# Fitting a Minibinder to N5-Carboxyaminoimidazole Ribonucleotide Mutase

The surface this binder covers on N5-carboxyaminoimidazole ribonucleotide mutase consists of beta strands with their flanking helices and loops. The 66-residue minibinder threads its first strand between target strands, pairs its second strand with the target too, and rests its second helix near the target's N-terminus. Every structure and every effect on binding described here comes from computation rather than experiment.

Target sequence: MGSDSDLKIMQATATVLEQFQIPFEMTVASAHRSPQRAAEFASSARARGIKVIVAGAGHAAHLAGTMAAYTSLPVIGVPIDSSCLQGLDALLSTVQMPPGVPVATVSIGKPGAHNAGILAAQILALSDPKLANRLEVFKKEIAEDVAQKAQQLTINQ

Starting binder: QNYRIHIWVETESNFPDSEIVRPKEGIARTADGEEITLEEAIAILEQYPDDQFARDLAAFLRSMLQ

Folding the sequences together gives this model.
């Protein structure tokens, strides 16, 4: 009952990564119990082979900023609508980081989670030509689909 | 060599603390660092049937077992 859980929203990221055959791992953590664990994770992530961190966060979105403060890896923040502010509080807390602590913030909710997966893949593709080619094909398929829908909308005018 | 993207999901649920899951490898890791199977992780989550996040995570993990 209720709105989609944060997990269902972030599954869109996982689905994109599976589409591009990119290995991933997922941490599920209580926002109230995990600030220390987020910092510890972020501090060791590069040494563990992580290249990009995608952080979905609702009401307590400050953990993306905590991770960004403790790692040199890119952090992508997905603000989630989990309060009466429909995700604006999560969005604002994610984009308003002090200088030196960037979080690359995407749109609220499932569309943002989907694009976070694509952005993460694009970052990896800078050093992976086969992935870069798959992303080129993906972009062409999107453009073709949009053109077909635009033609359908203009036929009756 | 080995690269991987990490997805961090926050929850307001009060079930036991965080787990790291690697669905393609079929394993999960508890907050204490113990590696367990996805089946074991699902069994833990099913101890919280009134928690929507736990149900959704169990369903996600079951989908990865196929």
């Amino acid at each position: 009952m209720g709105s989609d859980s944060d997990l269902k929203i972030m599954q869109a990221t996982a689905t994109v990564l599976e589409q591009f055959q990119i290995p991933f791992e997922m941490t599920v953590a209580s926002a109230h119990r995990s600030p220390q664990r987020a910092a510890e994770f972020a501090s060791s992530a590069r040494a563990r082979g992580i290249k990009v961190i995608v952080a979905g966060a609702g009401h307590a979105a400050h953990l993306a900023g905590t991770m960004a403060a403790y790692t040199s890896l890119p952090v992508i923040g997905v603000p989630i609508d989990s309060s009466c502010l429909q995700g604006l509080d999560a969005l604002l807390s994610t984009v308003q980081m002090p200088p030196g602590v960037p979080v690359a913030t995407v749109s609220i909710g499932k569309p943002g989670a989907h694009n976070a997966g694509i952005l993460a893949a694009q970052i990896l593709a800078l050093s992976d030509p086969k992935l870069a080619n798959r992303l080129e094909v993906f972009k062409k398929e999107i453009a073709e689909d949009v053109a077909q829908k635009a033609q359908q909308l203009t036929i009756n005018q | 060599q080995n690269y991987r993207i990490h997805i961090w999901v926050e929850t307001e649920s009060n079930f036991p603390d965080s787990e790291i899951v690697r669905p393609k490898e079929g394993i999960a890791r508890t907050a204490d660092g113990e590696e367990i199977t996805l089946e074991e992780a699902i069994a833990i989550l099913e101890q919280y049937p009134d928690d929507q996040f736990a149900r959704d995570l169990a369903a996600f993990l079951r989908s990865m077992l196929q």

Each trial mutates the parent sequence, meaning the best design so far. Target residues are marked as such, and all others belong to the binder.

## The helix and the paired strands

What happens with N14M+L57I, which pairs a loop mutation with one in the second helix?

Result: The pair is computed to be unfavorable and is dropped. In the parent sequence, N14 has no lasting partner, while L57 rests on target L7 and V28. The mutant cannot be placed reliably on the target, so its contacts offer no explanation.

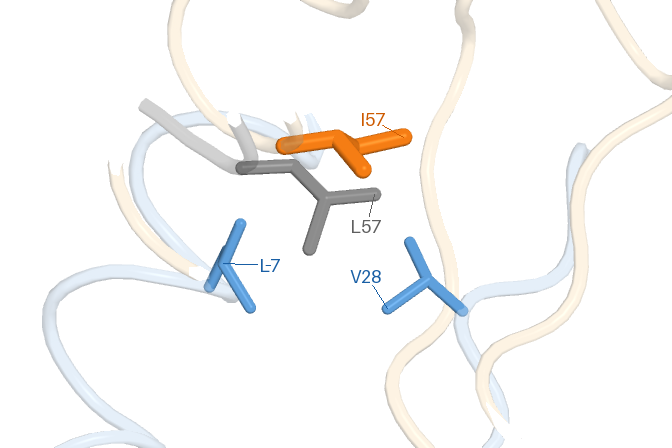
L57I, with the old side chain in gray, the new one in orange, and target L7 and V28 in blue. These views use one predicted model apiece and draw its polar contacts as dashes; a bond that most other predictions lack is treated as absent in the text.

How does S18F, an aromatic ring in place of a serine on the second strand, fare?

Result: The mutant is expected to be a much stronger binder and becomes the parent sequence. S18 only grazes target T27 and V28, whereas F18 forms a backbone hydrogen bond with target V28, against which F15 now also settles. The new ring has no steady contact itself, so phenylalanine may help by favoring a strand conformation.

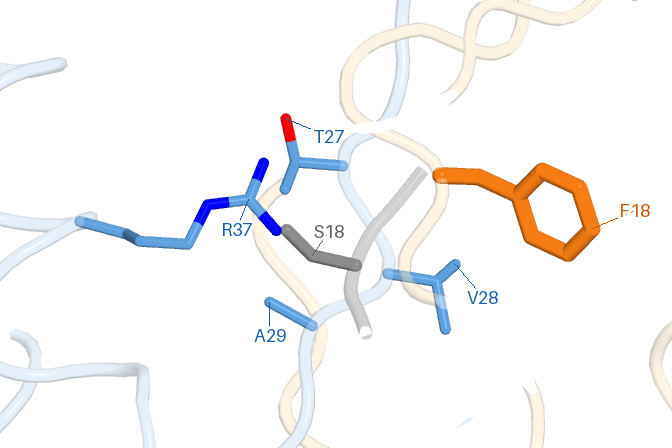
S18F beside target T27, V28, A29 and R37.

What about I5V+F18I, with a mutation in each strand?

Result: The combination is computed to be roughly neutral and is not kept. V5 retains target L17, V52 and A120 but no longer reaches target L124. I18 preserves the backbone bond to target V28, consistent with isoleucine also suiting a strand.

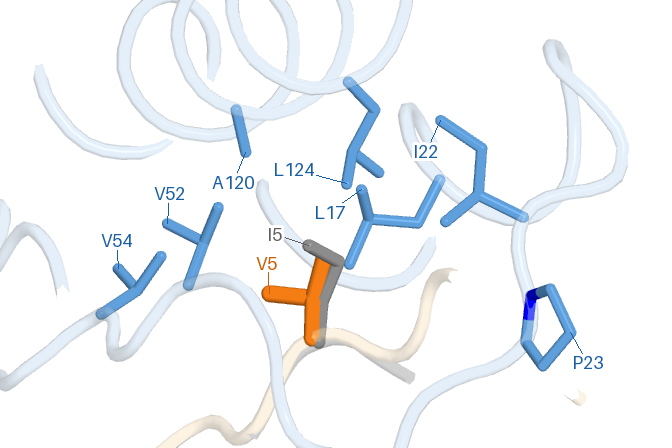
I5V among target L17, V52, A120 and L124.

Does it matter if E10L removes a charge from the first strand?

Result: Predicted binding hardly moves, and E10 stays. Leucine gives up a hydrogen bond to target S34 and contact with target A31, but meets target A29 and A60 while remaining against target S34 and L63. The gains and losses may cancel.

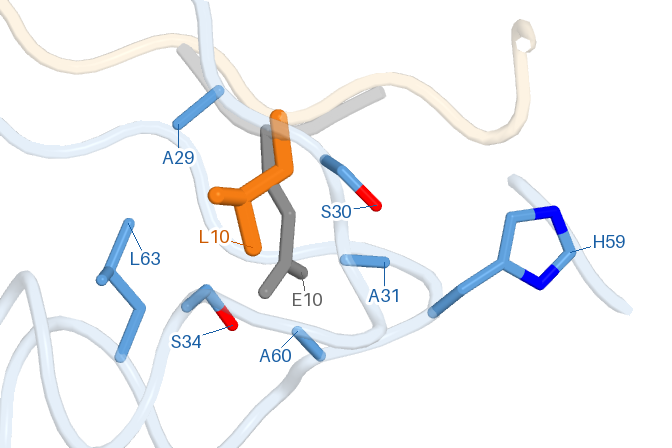
E10L near target A29, A31, S34, A60 and L63.

What follows when F60T puts a small polar residue on the second helix?

Result: A weaker binder is expected, so F60 remains. Its ring lies against target Q11 and M26, whereas threonine merely brushes target L7 and Q11. D56 also loses target S5 and K8, suggesting that the ring helps seat the helix.

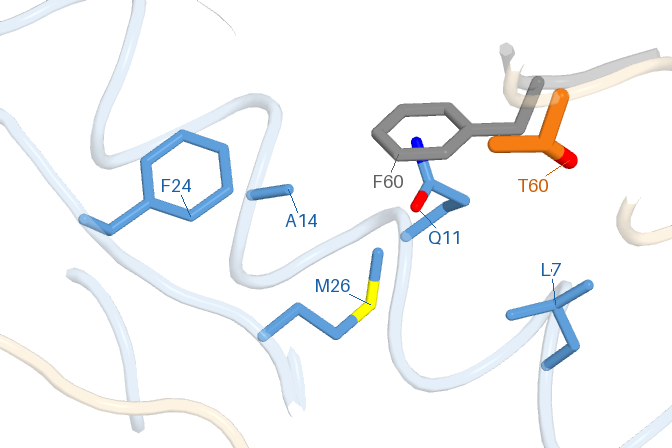
F60T with target L7, Q11, A14 and M26.

Where does Y3F+F53N, altering the N-terminal loop and the second helix, lead?

Result: The pair is computed to be favorable, and both mutations join the parent sequence. Y3 leans on target K51 and L124, while F3 only skims target P23. Position 53 exchanges packing against target D6, L7 and V28 for hydrogen bonds to the backbone of target D6 and L7. An amide suits exposed backbone, but this trial cannot divide the credit.

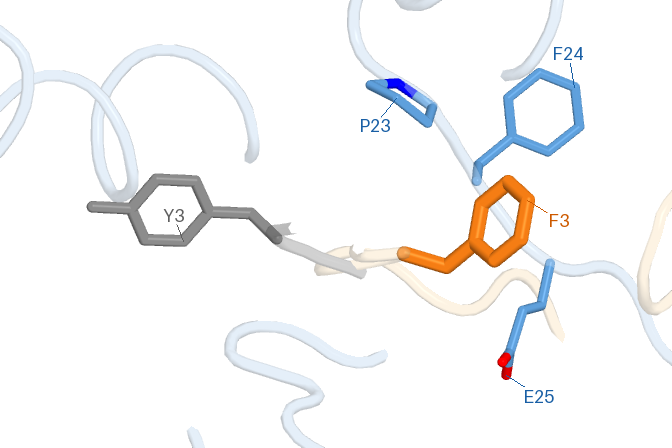
Y3F near target P23, F24 and E25, with the old binder laid onto the new pose.

What if D17L+D56M makes a loop aspartate and a helix aspartate nonpolar?

Result: This is computed to be strongly unfavorable, and both aspartates stay. D17 forms salt bridges with target R33 and R37 and bonds to the backbone of target S30, whereas leucine simply rests on target T27, A29 and R37. M56 keeps target K8 but loses the hydrogen bonds to target S5 and Q11, and the bonds from N53 vanish too. Lost polar pairing at either site could be responsible.

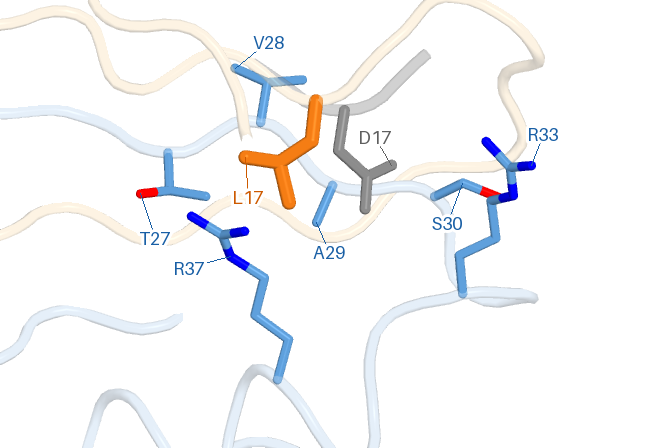
D17L beside target A29, S30, R33 and R37.

## Along the first strand

How does H6F, exchanging one ring for another, turn out?

Result: The mutant is expected to be a weaker binder and is set aside. Phenylalanine keeps the backbone pairing and the packing against target E25, T27, F41 and I50. Lacking ring nitrogens, it cannot reproduce histidine's hydrogen bonds to target E25 and T27, which is the likely cost.

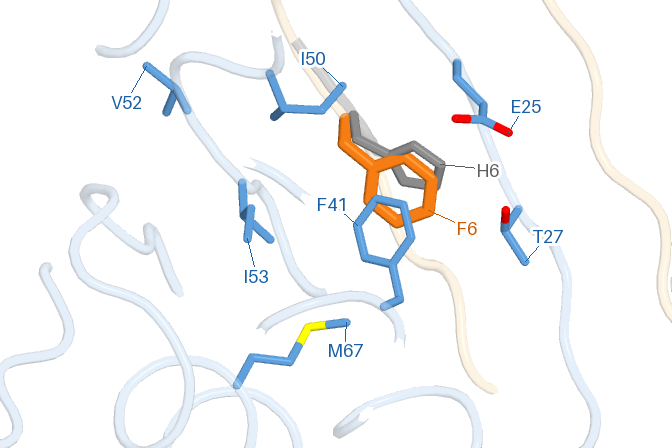
H6F among target E25, T27, F41 and I50.

And T11I, at the end of this strand?

Result: It is computed to be unfavorable, so T11 stays. Isoleucine maintains backbone pairing with target A29 and A31 and adds contact with target V28. However, S13 loses its hydrogen bond to target S30, and N53 its bond to target D6, so the extra bulk may disturb its surroundings.

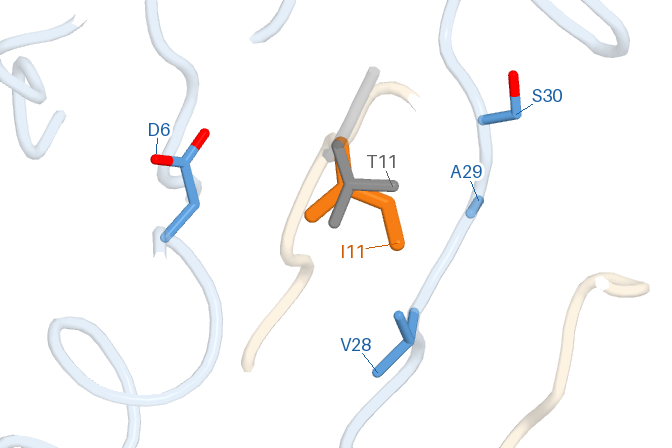
T11I with target D6, V28, A29 and S30.

What does I5V+W8E do?

Result: The pair is expected to make a weaker binder and is discarded. V5 again falls short of target L124. E8 keeps the backbone pairing but loses tryptophan's contacts with target A29, R37, A38 and F41, and brings a charge beside nonpolar target L63 and M67. W8E is the likelier cause, since I5V appears in an earlier neutral pair, though neither is tested alone.

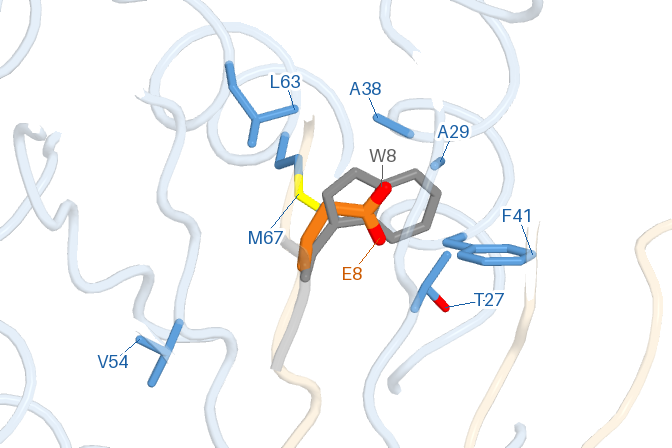
W8E among target A29, A38, F41, L63 and M67.

## The connecting loop and the helix face

What comes of N14Y, in the loop between the strands?

Result: The computed effect is negligible, and N14 is retained. Asparagine scarcely reaches target H32 and R33. Tyrosine lies against target H32 and hydrogen-bonds to it, while its backbone bonds to target R33. The contacts do not explain why these additions bring no benefit.

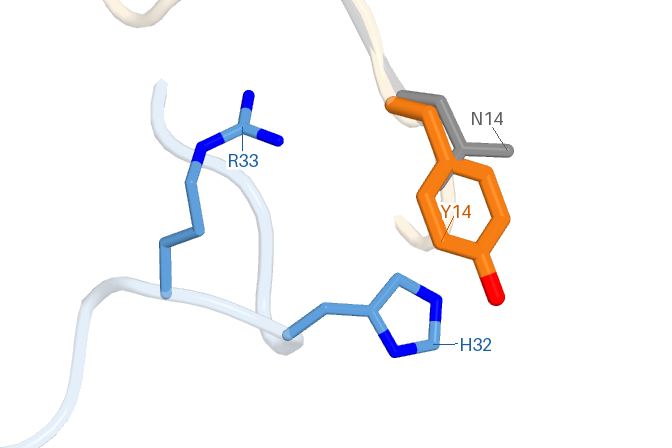
N14Y beside target H32 and R33.

How does the helix respond to N53M?

Result: The mutation is computed to be unfavorable and is not adopted. Methionine touches target D6 but cannot replace asparagine's hydrogen bonds to the backbone of target D6 and L7. This supports a preference for a polar partner here.

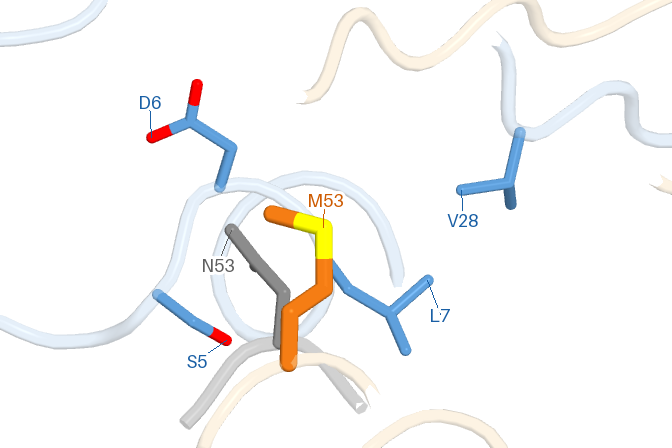
N53M near target S5, D6, L7 and V28.

What about M64Y, near the end of the same helix?

Result: A much stronger binder is expected, and it becomes the parent sequence. M64 has no consistent contact with the target, whereas tyrosine rests against target E18 and hydrogen-bonds to it, plausibly anchoring the helix end. R4 also gains contacts with target P23, F24 and G49, which may contribute.

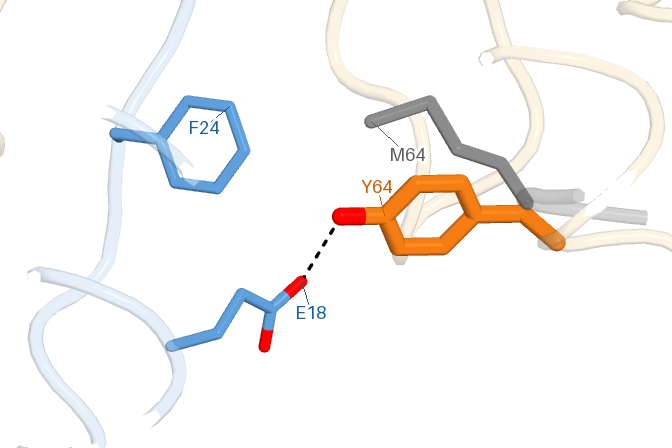
M64Y with target E18 and F24.

## The strands around target E25

How does H6F fare with Y64 in place?

Result: It is computed to be strongly unfavorable, and H6 stays. The hydrogen bonds to target E25 and T27 disappear again, and added contact with target M26 does not compensate. F3 and R4 also lose packing around target P23, which may explain the larger penalty.

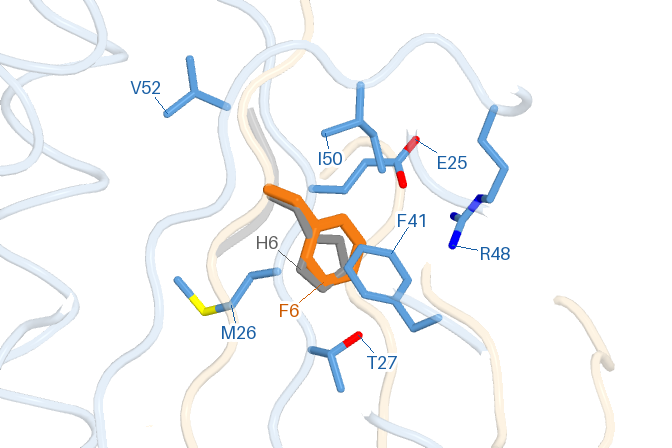
H6F beside target E25, M26, T27, F41 and I50.

What happens when I5L moves a side-chain branch on the first strand?

Result: The mutant is expected to be a much weaker binder and is rejected. Leucine retains target L17, V52, A120 and L124 and adds target F24, but loses the backbone bond to target P23. Neighboring F3 and R4 shed contacts as well. Valine makes that bond in both its trials, so branching at the beta carbon may hold this stretch in shape.

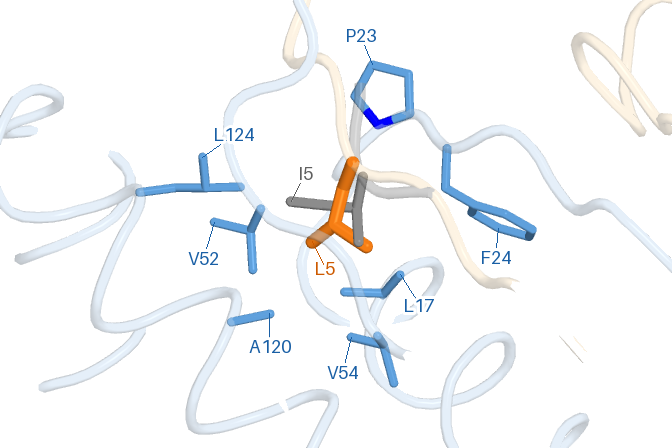
I5L among target L17, P23, F24, V52, A120 and L124.

And I20V, which trims a side chain on the second strand?

Result: It is computed to be about neutral, so I20 remains. Both residues sit against target E25, suggesting that the extra carbon contributes little.

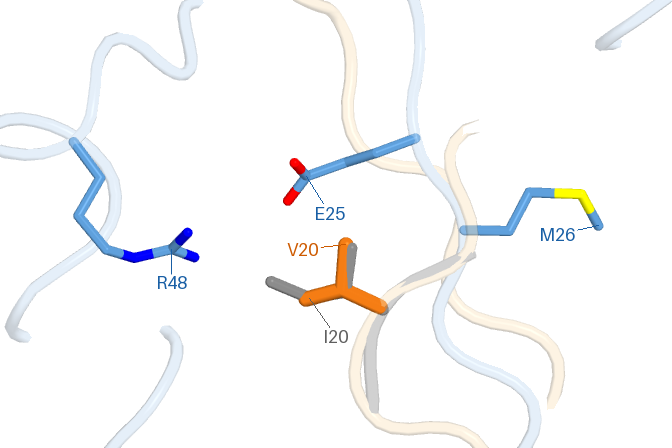
I20V near target E25, M26 and R48.

## The whole interface

The best design carries Y3F+S18F+F53N+M64Y and is expected to be a much stronger binder than the starting design.

Best sequence: QNFRIHIWVETESNFPDFEIVRPKEGIARTADGEEITLEEAIAILEQYPDDQNARDLAAFLRSYLQ

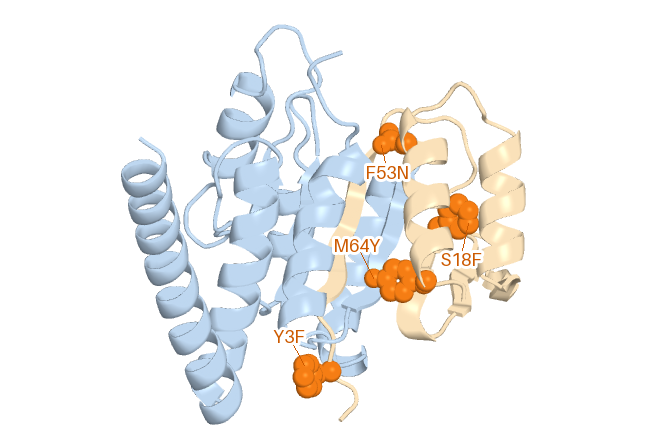
The whole complex, with the target in pale blue, the binder in pale orange, and side chains that differ from the start as orange spheres.

What, then, does this target want? The predictions favor a first strand whose backbone pairs with the target on both sides. It calls for a nonpolar, beta-branched residue at position 5, histidine at 6 to bond with target E25 and T27, probably a large aromatic at 8, and threonine over isoleucine at 11. In the second strand, a good strand former such as phenylalanine is preferred to serine at 18.

Along the helix, the predictions favor asparagine at 53 facing target backbone, phenylalanine at 60 against target Q11 and M26, and tyrosine at 64 reaching target E18. The aspartates at 17 and 56 are worth keeping, although they are tested only together. Positions 10, 14 and 20 tolerate the mutations tried. The changes to avoid are leucine at 5, small or charged replacements for the aromatics at 8 and 60, and nonpolar side chains that erase the polar contacts at 6, 53 or the aspartate pair.